# Fitting a nanobody to a thioesterase surface

How can a binder cover oily side chains while accommodating the charged and polar groups beside them? That is the problem at this largely helical site on a polyketide synthase thioesterase domain-containing protein from Kitasatospora. Every structure here is predicted, and the binding outcomes are computed from those structures rather than measured.

Target sequence: MRRPSSTGDPMAADPRWLRTFPAVSGQAALQVVCFPPAGGAAGAFATLIDAADPETSVSVAILPGRETRLAEPAATRLDEVADALAARLAAVGIGERSPYVLLGHSLGGLLAHETARRLERVGAPRPLELVTVASPAPDHPGWTRTRRLPPAELMRRLGGIPPELHEVPQLLDHVVRALAADLAMLAGHHCDGAPVPVPLLVLGDPKDPQLPPGALDGWSRFTTAGCEFERVEGGHFPLGAEELCRRLLFRWRSSAAVHR

Starting nanobody: QWQLVESGGGLVQAGGSLRLSCTASGFDFDALYLGWYRQTAGNEREWVAWIPSEDNTIYADSVKGRFTISRDNAKNTVYLQMNSLKPEDTAVYYCAAVEADVDTIKIYLYWGQGTPVTVSS

Backbone model:
Amino acid sequence: MRRPSSTGDPMAADPRWLRTFPAVSGQAALQVVCFPPAGGAAGAFATLIDAADPETSVSVAILPGRETRLAEPAATRLDEVADALAARLAAVGIGERSPYVLLGHSLGGLLAHETARRLERVGAPRPLELVTVASPAPDHPGWTRTRRLPPAELMRRLGGIPPELHEVPQLLDHVVRALAADLAMLAGHHCDGAPVPVPLLVLGDPKDPQLPPGALDGWSRFTTAGCEFERVEGGHFPLGAEELCRRLLFRWRSSAAVHR
Amino acid sequence: QWQLVESGGGLVQAGGSLRLSCTASGFDFDALYLGWYRQTAGNEREWVAWIPSEDNTIYADSVKGRFTISRDNAKNTVYLQMNSLKPEDTAVYYCAAVEADVDTIKIYLYWGQGTPVTVSS
């Protein structure tokens, strides 16, 4: 019986995993690594990138099937994505020359936590903080209720495809395949309950229509280094607010100065 | 909460050019599939162009080679550059956005208010 080989996996060695917006004034005093929501890419963090000071670099994880990787099959396994991102960050020496933070939005919060777990296991320097935005805790039952669905079956289940999209099968194919991949990634998620030794900052808007009540509360079980909760505005997309982004950047730069 | 606001429409002579803009707010702009539709009197809206990403564009045959769709994610804006305009291009042009939601397993289509374009001979 033949097994897929993990030796030489091109996804783990692919340098396109991170899109970096470098510090303007030389070596960064702070590195911020961002993990996007379902369907998102670098644009999900555009306000943060624009607000970053000259000594801060911002990197955004770019998943297969998105942005510069649109021609690749979309990723369907969260553990494989986290493995690849951790390998890439370790390979570039994350945290060895400058302190760093991990920031994840929605699905990206789960991915950021899974990446942090892997970085800890390989002995990489710890991030100053792991920040989750609008992201249910890793053991929240909402992550696992979705089944893996082939695109053709997803098309049938959707039922309410706007009729205007039927005329553009090329677009509809992109949308349905991306949605199916995101659903598969969520369906394959398995929480083993393991915390990270990294301080957590958990951000959410109580009025976010996409968050179930209490969805953020469980994050305190996923760190051994303290968990801070902060209510923010902006519904599901609070990082669109310049004032929040500036406040986060100031917080992290202050922390980086103490830890140098 | 969300808005799609078009601008740049107007009256232009055949052979001329116009650039339409649509600014989005209340969305995760990078996660949106963005496009343009147009509607003539008495007809259904018809698609013109879609841009799933900066490097991937889809055009209707009737506009291919004359129209260019682009996006600027830093400005939350999608553009339609319309060159070599013909009287047949006269229509109300609508900005369109598609969002897929993993929680509801739904595809949502959002529309702007429309911007009229008139191409005179």

Numbering is sequential along each chain, with no antibody scheme. Mutations are always in the binder, whose variable loops are CDR1, CDR2 and CDR3. Each variant is made from and compared with the reference, the best design so far.

## 1. D30G/P52M

Problem: What does D30G/P52M, spanning CDR1 and CDR2, do to the starting design?

Solution: Predicted binding is stronger, and this becomes the reference. Binder D30 hydrogen-bonds to the backbone of target A41 and G43 but lies near the similarly charged target E67. Glycine gives up those bonds and removes the charge. Binder P52 only grazes target L171, whereas methionine rests against L171 and H174. Reduced repulsion, fuller packing or both may be responsible.

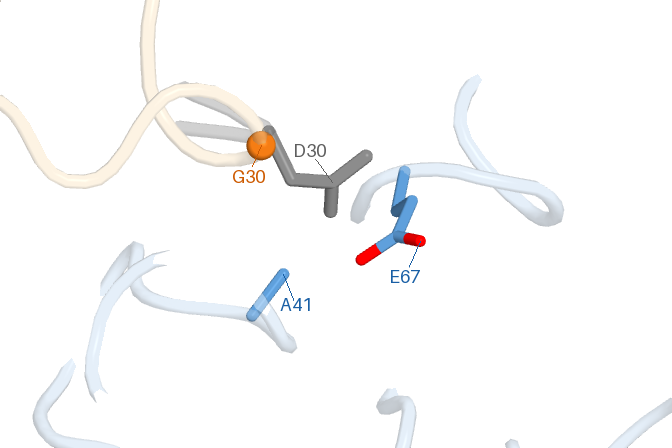
D30G near target A41 and E67, with the old binder laid onto the new pose (old side chain gray, new orange, target blue). Dashes in these pictures mark polar contacts in a single prediction; the text counts only contacts that most of the models share.

## 2. V102G/D103G

Problem: How does V102G/D103G, which removes adjacent CDR3 side chains, fare?

Solution: Predicted affinity falls, so the reference stands. Binder V102 nestles among target A38, L179, D182, L183 and L186, while binder D103 meets target Q210. The glycines hardly reach the target. Uncovering the leucine-rich patch is a plausible cost, although a floppier loop could also contribute.

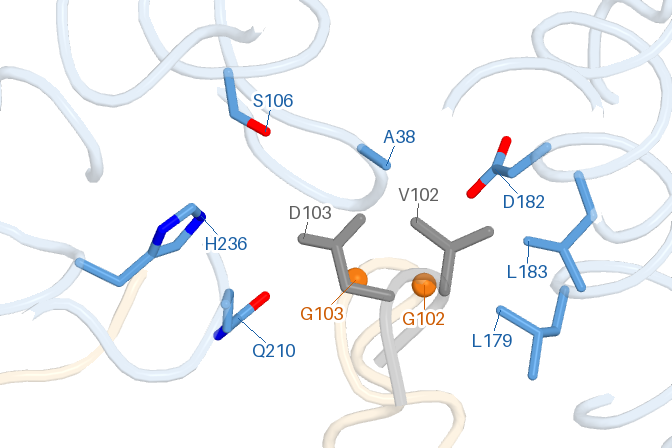
V102G/D103G with target A38, L179, D182, L183 and Q210.

## 3. G30D/W50R

Problem: What happens when G30D/W50R puts charges into CDR1 and CDR2?

Solution: The predicted loss is large, and the variant is dropped. In the reference, binder W50 lies against target L165, V168 and L171. The variant cannot be placed reliably, so its contacts are unknown. Arginine probably suits that hydrophobic patch poorly, and aspartate may restore repulsion with target E67, but their effects are not separated.

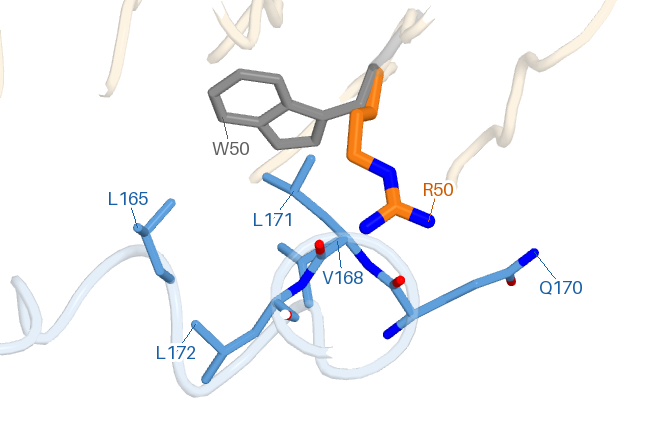
W50R laid onto the earlier design's pose, beside target L165, V168 and L171.

## 4. S53T/D103F

Problem: S53T/D103F adds a methyl group in CDR2 and replaces a CDR3 acid with a ring. What follows?

Solution: The pair is predicted to boost binding and is carried forward. Binder residue 103 trades its contact with target Q210 for a pocket lined by target P136, H140, G142, W143 and P212. Proline and aromatic rings generally make good partners for phenylalanine. Binder residue 53 keeps target L70 but loses A71. The new pocket contacts seem the likelier cause, though this variant alone cannot establish that.

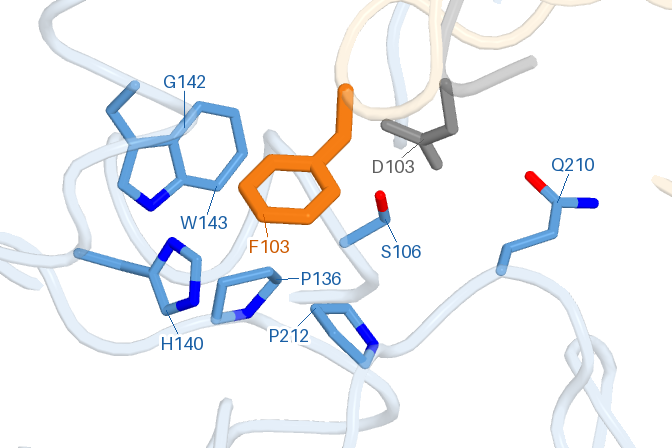
D103F among target P136, H140, G142, W143 and P212.

## 5. A31T/F103M

Problem: How does A31T/F103M, in CDR1 and CDR3, compare with the reference?

Solution: Predicted binding is weaker, and neither mutation is kept. Methionine still reaches target P136, G142 and W143 but misses H140 and P212, suggesting that a flexible chain fills the pocket less well than a ring. Binder A31 sits against target G39, whereas threonine only brushes nearby residues. Either change could carry the cost.

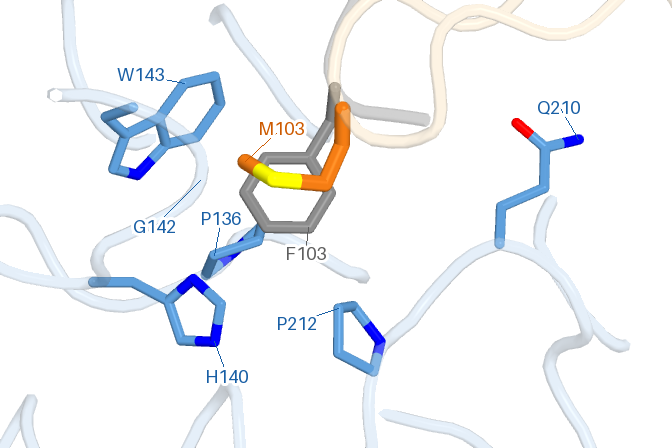
F103M with target P136, H140, G142, W143 and P212.

## 6. F103R

Problem: What does a positive charge in CDR3, from F103R alone, do?

Solution: It is predicted to diminish binding, so F103 stays. Arginine loses the ring's pocket contacts and merely skims target G142. Binder I105 gains contact with target L154 and L158, but several CDR1 contacts disappear. The charged group probably gets too little from this largely nonpolar pocket to repay leaving water.

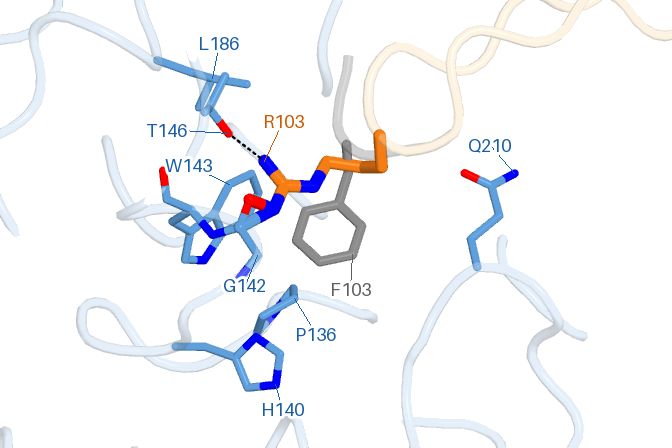
F103R with target P136, H140, G142 and W143.

## 7. F103E

Problem: How does the opposite charge, F103E, fare?

Solution: Predicted affinity falls, and the reference is unchanged. Glutamate forms a hydrogen bond to target S106 in place of the ring's packing. The pose shifts, and binder F27, D28 and A31 lose contact with target F237, G40 and G39, respectively. The polar bond apparently cannot make up for the lost packing.

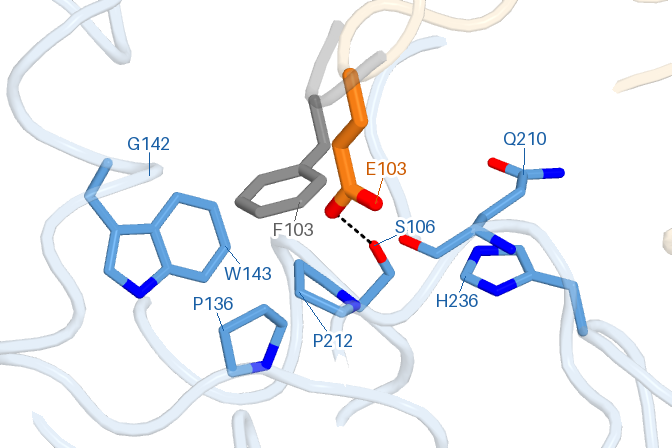
F103E with target S106, P136, W143 and P212.

## 8. M52P/F103E

Problem: What results from M52P/F103E, which pairs that glutamate with the original CDR2 proline?

Solution: The result is a predicted loss, and both mutations are discarded. Binder E103 again exchanges pocket packing for a bond to target S106. Proline keeps target L171 but lacks methionine's contact with target H174. Because F103E is unfavorable by itself, proline's share is uncertain.

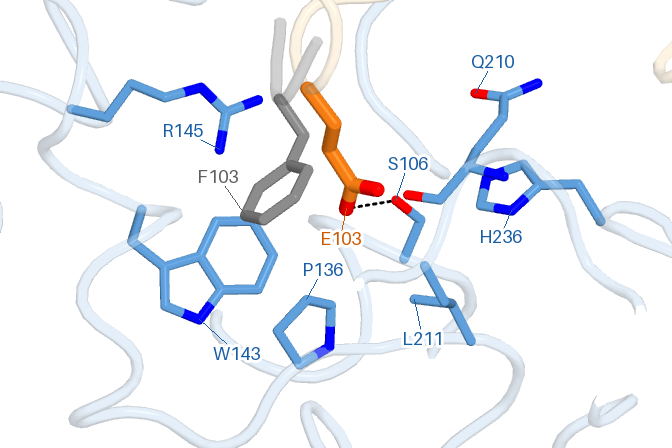
F103E in the paired variant, with target S106, P136, W143 and Q210.

## 9. F27K/Y108Q

Problem: F27K/Y108Q replaces aromatic residues in CDR1 and CDR3 with polar ones. What is the effect?

Solution: Predicted binding weakens, so both rings remain. Lysine still lies against target F237, as binder F27 does, but offers no ring-to-ring packing. Binder Y108 leans on target Q210, whereas glutamine finds no lasting partner. Losing either aromatic surface might explain the outcome.

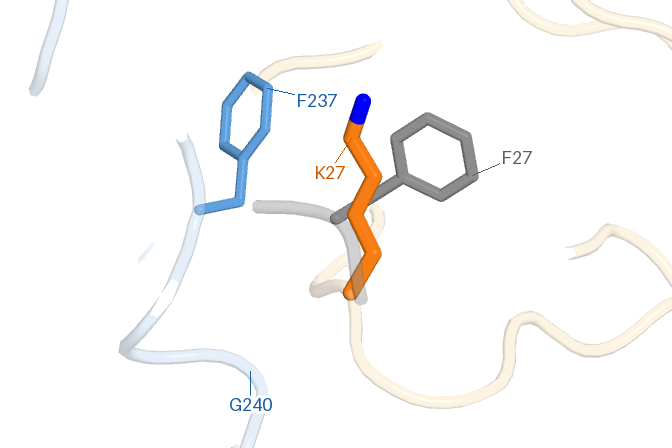
F27K near target F237 and G240, with the old binder laid onto the new pose.

## 10. F103D

Problem: What happens when F103D restores the original aspartate while binder T53 stays?

Solution: This reversal is predicted to diminish binding and is not adopted. Aspartate returns to target Q210, vacating the pocket around target W143. As the only mutation, it shows that phenylalanine itself contributes, supporting the pocket explanation for variant 4.

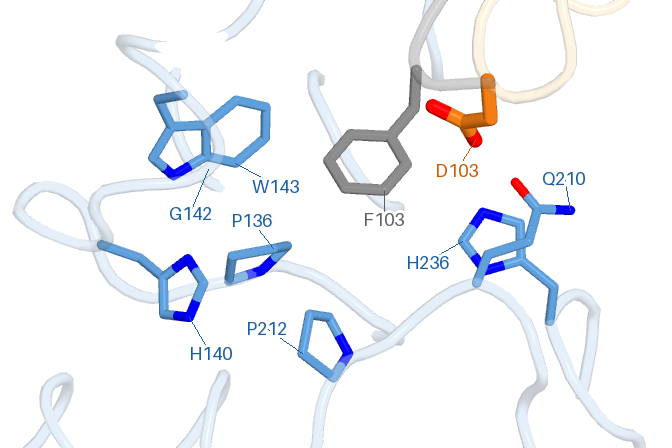
F103D with target P136, W143, Q210 and P212.

## 11. E99A

Problem: How does trimming a CDR3 acid with E99A affect the design?

Solution: Predicted binding is about the same, and the reference keeps E99. Alanine loses the hydrogen bond to target Q210, and the bonds from binder Y33 and N56 to target H174 also vanish. Such bonds may add little overall, since polar groups can bond to water instead.

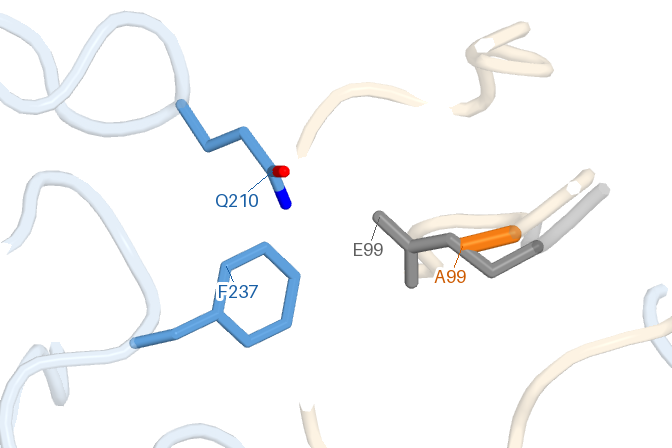
E99A with target Q210 and F237.

## 12. M52Y

Problem: What does M52Y, placing an aromatic side chain in CDR2, do?

Solution: Predicted affinity rises, making this the reference. Tyrosine preserves methionine's contacts with target L171 and H174 and adds a hydrogen bond to the backbone of target Q170. Binder D28, A31 and T53 lose some packing, but the combination of a rigid ring and a polar bond seems to outweigh that.

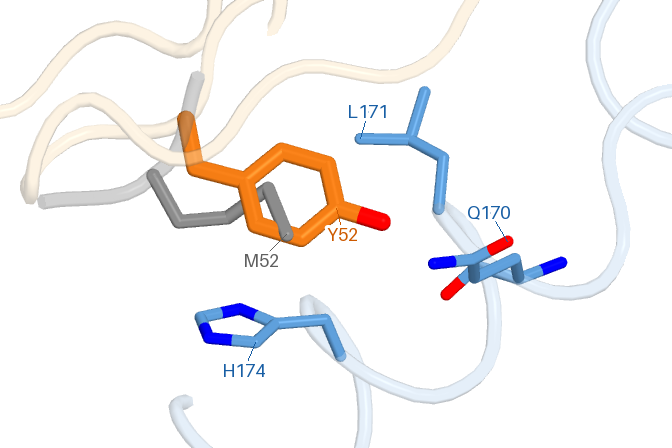
M52Y with target Q170, L171 and H174.

## 13. Y33S/K106S

Problem: How does Y33S/K106S, shortening side chains in CDR1 and CDR3, fare?

Solution: It brings a predicted loss and is set aside. Binder Y33 covers target L171, H174 and V175 and hydrogen-bonds to H174, while serine scarcely reaches L171. Binder residue 106 loses its contact with target G160, and binder Y52 loses its bond to target Q170. Exposing this target helix is a likely cost, though neither mutation is tested alone.

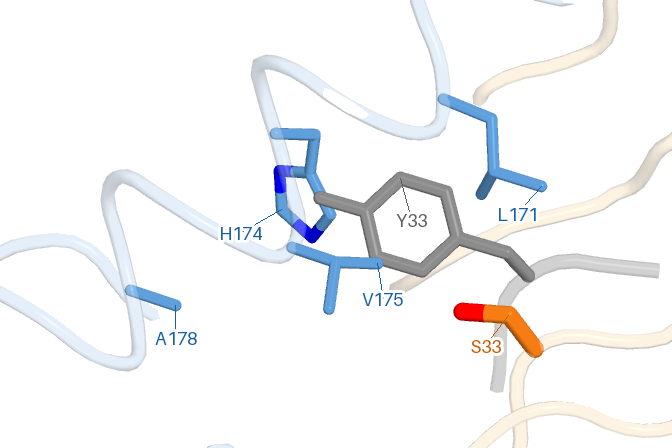
Y33S with target L171, H174, V175 and A178.

## 14. A31H

Problem: What is the effect of enlarging a CDR1 side chain with A31H?

Solution: Predicted binding is weaker, so alanine stays. In this reference, binder A31 only grazes target G39. Histidine makes fuller contact there and hydrogen-bonds to the backbone of target A38. These added contacts do not explain the loss.

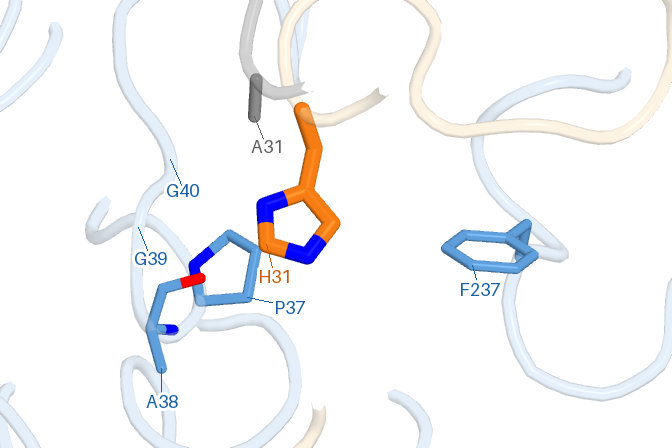
A31H with target P37, A38, G39 and G40.

## The resulting design

The best design overall is variant 12, carrying D30G/P52Y/S53T/D103F relative to the start. Its predicted binding is much stronger than the starting nanobody's, and its interface is modelled with confidence.

Final sequence: QWQLVESGGGLVQAGGSLRLSCTASGFDFGALYLGWYRQTAGNEREWVAWIYTEDNTIYADSVKGRFTISRDNAKNTVYLQMNSLKPEDTAVYYCAAVEADVFTIKIYLYWGQGTPVTVSS

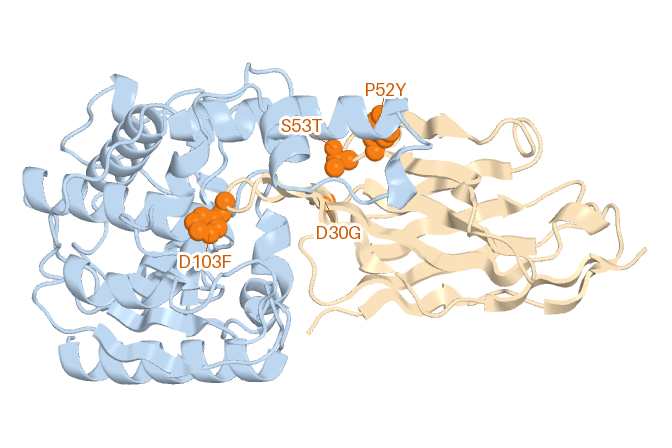
The whole final complex, with the target pale blue, the binder pale orange and side chains that differ from the start as orange spheres.

## What this target wants

The predictions favor hydrophobic and aromatic packing, most clearly at binder positions 103 and 52. At 103, phenylalanine fills the pocket around target W143 and outperforms arginine, glutamate and aspartate. At 52, tyrosine both covers target L171 and H174 and bonds to the target backbone.

Paired mutations give less direct support for keeping binder V102 against the target's leucines, binder W50 and Y33 around target L171, and rings at binder positions 27 and 108. Binder framework residues Y37, W47 and W111 also meet the target, but their importance is untested.

The predictions lean toward a small alanine at binder position 31 and, tentatively, no acid at 30, near target E67. They argue against putting charge into the hydrophobic patches, shrinking the side chains that cover them, or giving up packing to gain a hydrogen bond.